Our target is a secreted protein, and the site we are addressing is a patch of β-strands and neighbouring loops, with aromatic side chains exposed among charged and polar ones.

Here is the target's sequence: MRKIAKASLVALSAGVLALTQVGSAQAAPYWNKTVKCRQKDWDGRNIPTRTGNSELGWNHFSGRHNIRTCRIVNAPLNGKPDKNDGRGGLEYWGYAFDGKHRTVQIVVKAQVTRRTQDKRYDAGKGRMIGVITAFCKGMTKCPNWMNQSTATFMP

And here is the starting design, a 91-residue minibinder that meets the site with two helices: MEEEEEELSPKRKAEPFEITIEDIDVSTNDPEEIVARMDEIMRYFQKARRLLRKLEEGKAPEKVIEEVFELMQKAASEYIELKKKLEKLLQ

Every structure and every change in binding here is a computer model's prediction, with nothing measured.

The target's strands present W93, Y95, F97 and M154, and around them lie D82, R102, K137 and P155. The binder's first helix, which includes F45, R49 and E56, faces W93, Y95 and P155. Its second helix, from E66 to I80, runs from the target's R102 toward F97. Each trial changes a binder residue in the best design so far, which we will call the incumbent.

We begin with Q73→E, in the second helix, and the calculation is indifferent to it. The glutamine hydrogen-bonds to the target's R102 and lies against both R102 and T103. We might expect a glutamate to pair with that arginine, but it touches only T103, and the binder's F69 loses contact with R102 as well. An opposite charge nearby does not guarantee a salt bridge. We keep the glutamine.

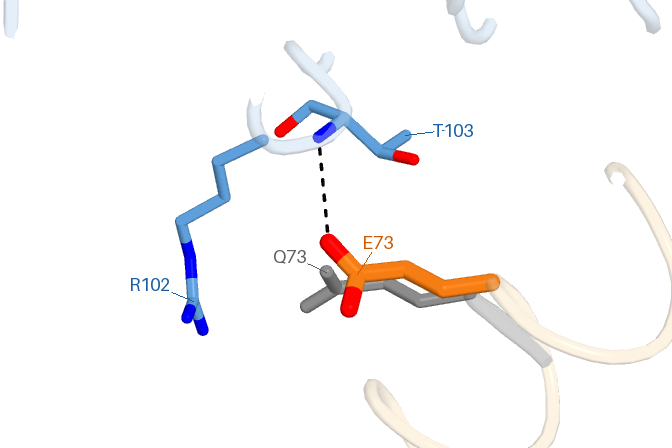
Q73→E beside the target's R102 and T103, with the old side chain in gray, the new one in orange and target residues in blue. The close-ups each come from a single predicted structure, whose polar contacts are dashed; the text counts only contacts that most of the models share.

The next trial, E56→Y in the first helix, is disfavored by the calculation. The glutamate forms a salt bridge with the target's K137. Tyrosine rests against that lysine and against W93, but it has no charge to offer. The added surface apparently does not pay for the lost ion pair, and E56 stays.

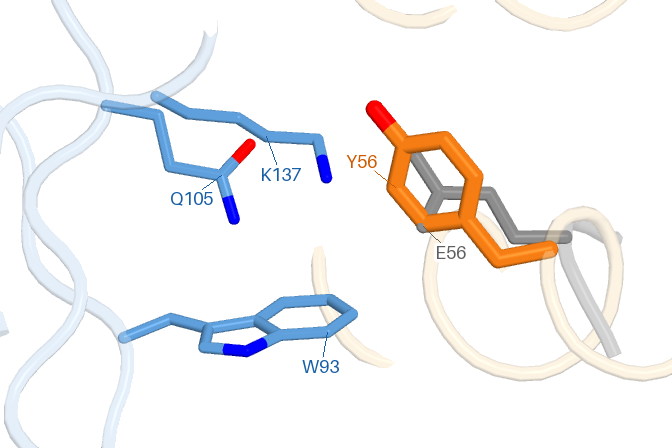
E56→Y, with the target's W93, Q105 and K137.

With Y79→M, in the second helix, the calculation sees little difference. Either side chain leans on the target's M154, so this contact seems not to require a ring. The binder's M42 also slips off the target's P155, without evident cost. The incumbent stands.

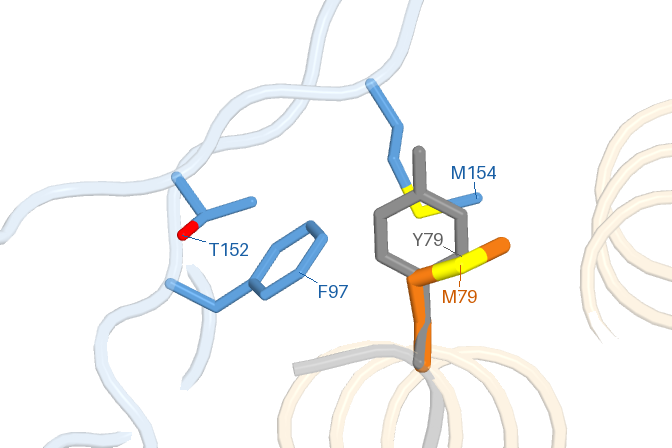
Y79→M, near the target's F97, T152 and M154.

Now R49→V, in the first helix, which the calculation disfavors. The arginine is busy: it forms a salt bridge with the target's D82, hydrogen-bonds to the backbone of W93 and P155, and lies along W93, Y95 and P155. With valine, the model cannot place the binder with confidence, so we have no new contacts to read. A short, uncharged side chain presumably cannot replace those polar links, and we set it aside.

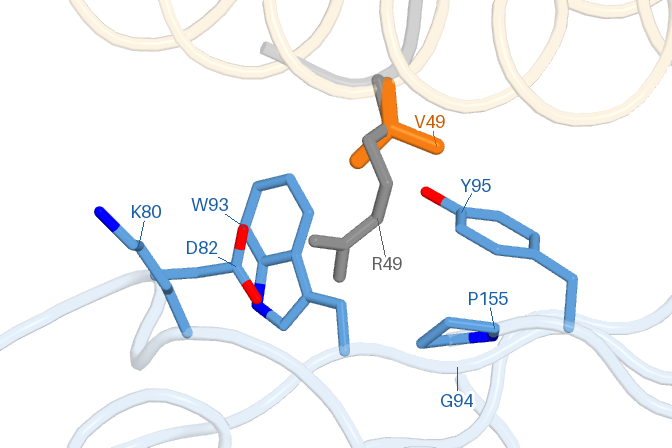
R49→V, among the target's D82, W93, Y95 and P155.

At the same position, R49→K is favored by the calculation. Lysine preserves the salt bridge to the target's D82, the hydrogen bond to the W93 backbone, and the contacts with W93, Y95 and P155. It gives up the hydrogen bond to P155, so the contacts alone do not explain the gain. Perhaps its compact charged tip fits here more easily than arginine's broad one. The K49 design becomes the incumbent.

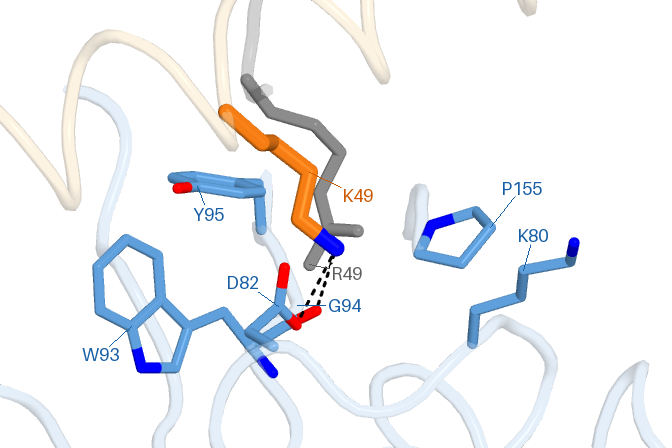
R49→K, with the target's D82, W93, Y95 and P155 around it.

We move to the second helix for I80→H, a change the calculation favors. In the incumbent, the isoleucine touches only the target's F97. Histidine keeps that contact, reaches D98 and T152, and hydrogen-bonds to T152. A ring with polar nitrogens plausibly suits this border between an aromatic and polar residues. Elsewhere, the binder's Q73 gains a hydrogen bond to the backbone of the target's T103, while the binder's K83 comes close to a like charge, the target's R71. We carry H80 forward.

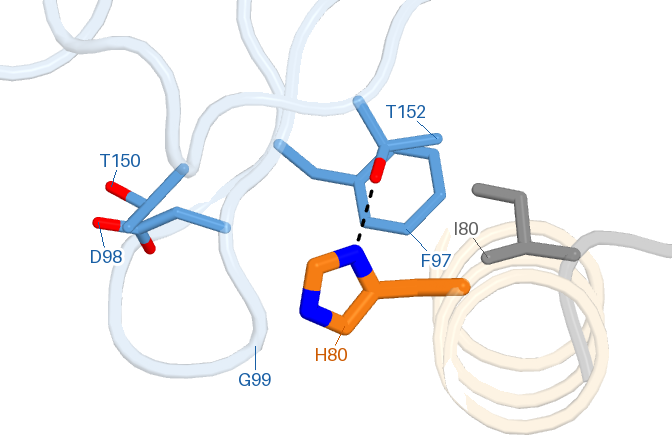
I80→H, next to the target's F97, D98 and T152.

Back in the first helix we have L52→Q, and the calculation comes out in its favor. The leucine only grazes the target's Y95. Glutamine settles against W93 and hydrogen-bonds to both Y95 and Q105. The likely lesson is that an aromatic surface has polar features too, such as a tyrosine hydroxyl, which an amide can engage and a leucine cannot. Q52 joins K49 and H80 in the incumbent.

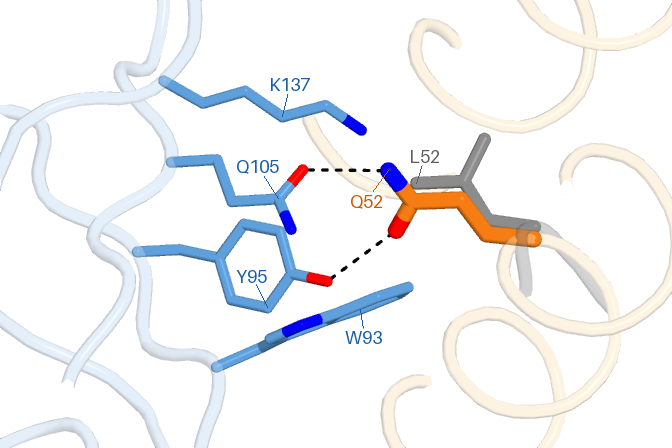
L52→Q, facing the target's W93, Y95 and Q105.

E56→D shortens an acidic side chain by one carbon, and the result is disfavored. The aspartate leaves the target's K137, pairs with the target's K83 instead, and touches W93. In the second helix, Q73 trades its hydrogen bond to T103 for one to R102, and Y79 picks up the target's F97. Since tyrosine and aspartate both lose the salt bridge to K137, we can infer that this position needs charge and reach together. The glutamate remains.

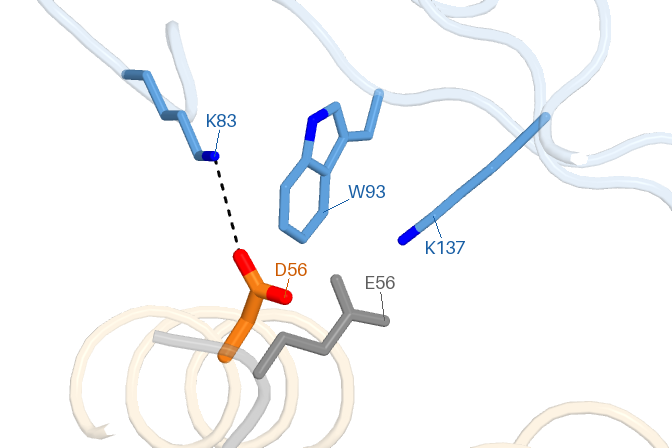
E56→D, with the target's K83, W93 and K137.

For L89→K, near the end of the second helix, the calculation has no real preference. Neither residue makes a lasting contact with the target, which probably explains why. The binder's Y79 gains a contact with the target's F97, but to no clear benefit, and we keep the leucine.

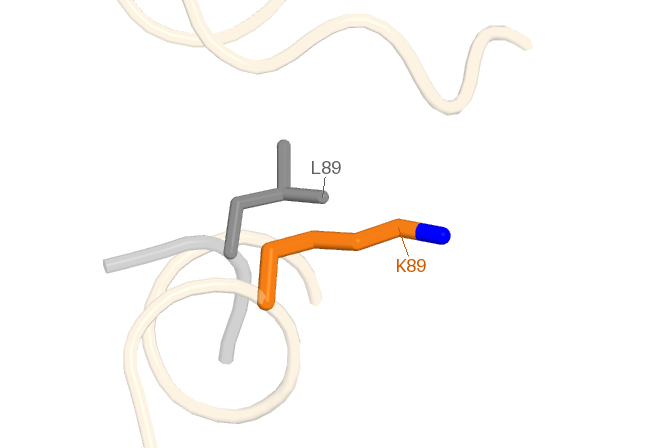
L89→K, with no target residue close enough to be drawn.

We return to the first helix with K49→M, and the calculation strongly disfavors it. Methionine is roughly as long as lysine and could in principle lie along the target's W93 and Y95. But it cannot form the salt bridge to D82 or replace the hydrogen bond to the W93 backbone, and the model finds no reliable placement for the binder. Taken with valine, this suggests that the charged tip matters and length alone is insufficient. K49 stays.

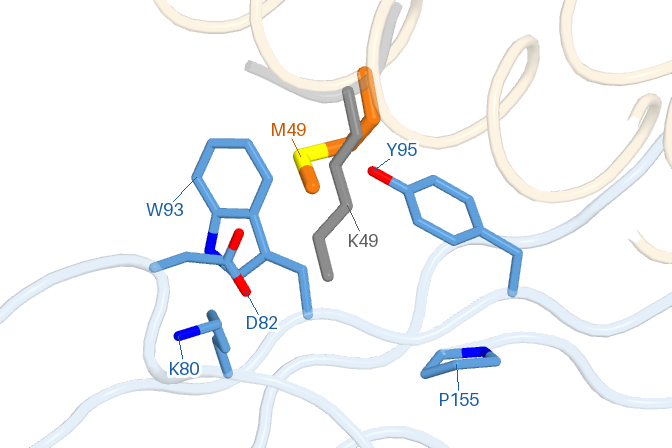
K49→M, with the variant laid onto the earlier design's pose, beside the target's D82, W93, Y95 and P155.

A76→L, in the second helix, comes out about even. The alanine sits against the target's F97, and leucine keeps that contact while extending to M154. There seems to be room for a larger side chain, but filling it brings no clear gain in predicted binding. The alanine is retained.

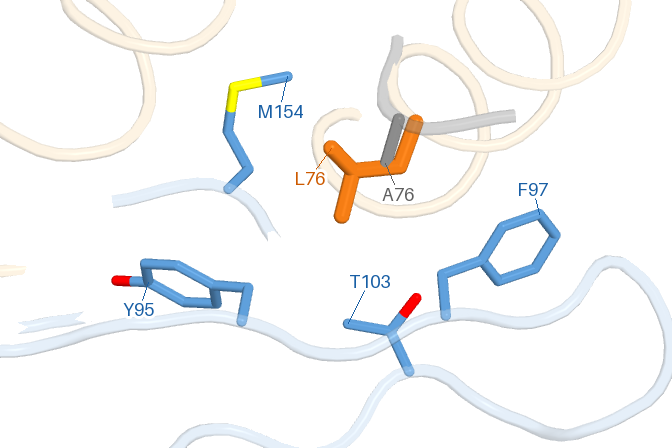
A76→L, near the target's Y95, F97 and M154.

Next is F45→M, in the first helix, and this is disfavored by the calculation. The phenylalanine rests on the target's Y95 and M154. Methionine holds on to M154 but exchanges Y95 for F97, and its neighbours shift. The binder's M42 loses P155, Y79 moves from M154 to F97, and H80 loses its packing against T152 while touching G99. The ring may therefore help seat both helices, and we keep it.

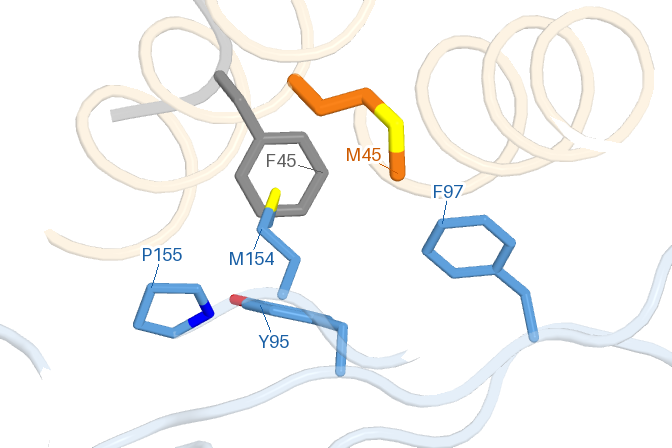
F45→M, among the target's Y95, F97, M154 and P155.

The calculation disfavors F45→L by a wide margin. Of the phenylalanine's partners on the target, leucine keeps M154 and loses Y95. The binder's M42, Y79 and H80 shift as they do with methionine, and a new hydrogen bond from K49 to the backbone of the target's P155 does not compensate. Both replacements are hydrophobic and both miss Y95, so the aromatic ring's shape probably matters. The incumbent is unchanged.

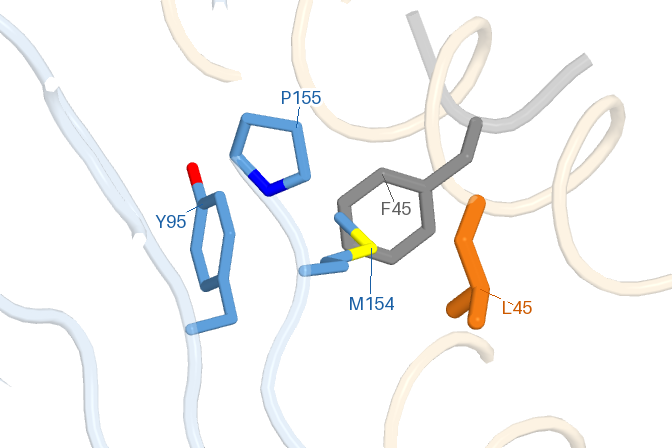
F45→L, with the target's Y95, M154 and P155.

K49→R restores the original residue, now alongside Q52 and H80, and it is heavily disfavored. Arginine still bridges to the target's D82, hydrogen-bonds to the W93 backbone, and touches Y95 and P155. However, it does not pack against W93 as lysine does, and the binder's Q52 loses its own contact with that tryptophan. The bulkier tip may disturb how the pair shares W93, which could explain why the gap is wider than in the earlier comparison. We stay with lysine.

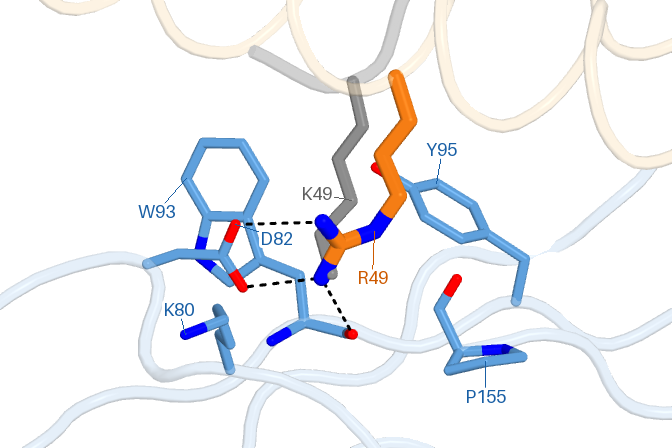
K49→R, beside the target's D82, W93, Y95 and P155.

With Q52→Y, the calculation calls it roughly a draw. Like glutamine, tyrosine lies against the target's W93 and hydrogen-bonds to Q105, but it swaps the bond to Y95 for one to K137. Two quite different shapes thus perform alike, probably because each combines packing with hydrogen bonding. Q52 is kept.

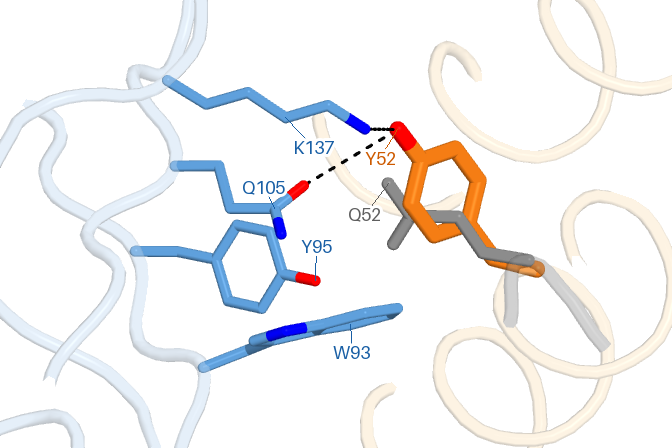
Q52→Y, with the target's W93, Y95, Q105 and K137.

The best design overall is therefore R49→K + L52→Q + I80→H. The calculation favors it strongly over the start, and its interface is predicted with confidence.

Here is its sequence: MEEEEEELSPKRKAEPFEITIEDIDVSTNDPEEIVARMDEIMRYFQKAKRLQRKLEEGKAPEKVIEEVFELMQKAASEYHELKKKLEKLLQ

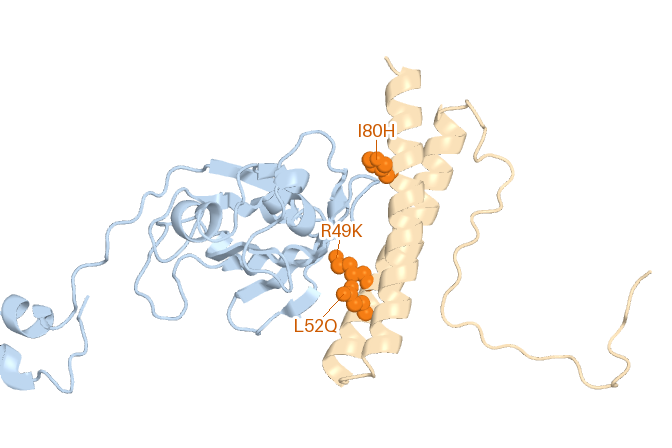
The whole final complex, with the target in pale blue, the binder in pale orange and the side chains that differ from the start as orange spheres.

So what does this target want from a binder? In the first helix, the predictions favor lysine at 49, reaching the target's D82 while lying along W93 and Y95, and phenylalanine at 45, covering Y95 and M154. They favor a residue at 52 that can both touch W93 and form hydrogen bonds, either glutamine or tyrosine, and glutamate at 56 to pair with K137. In the second helix, they favor histidine at 80, where the target's F97 meets T152, while the changes tried at 73, 76, 79 and 89 make little difference. By the same predictions, we should avoid an uncharged residue or a bulky arginine at 49, a non-aromatic residue at 45, and a side chain at 56 that gives up the salt bridge to the target's K137.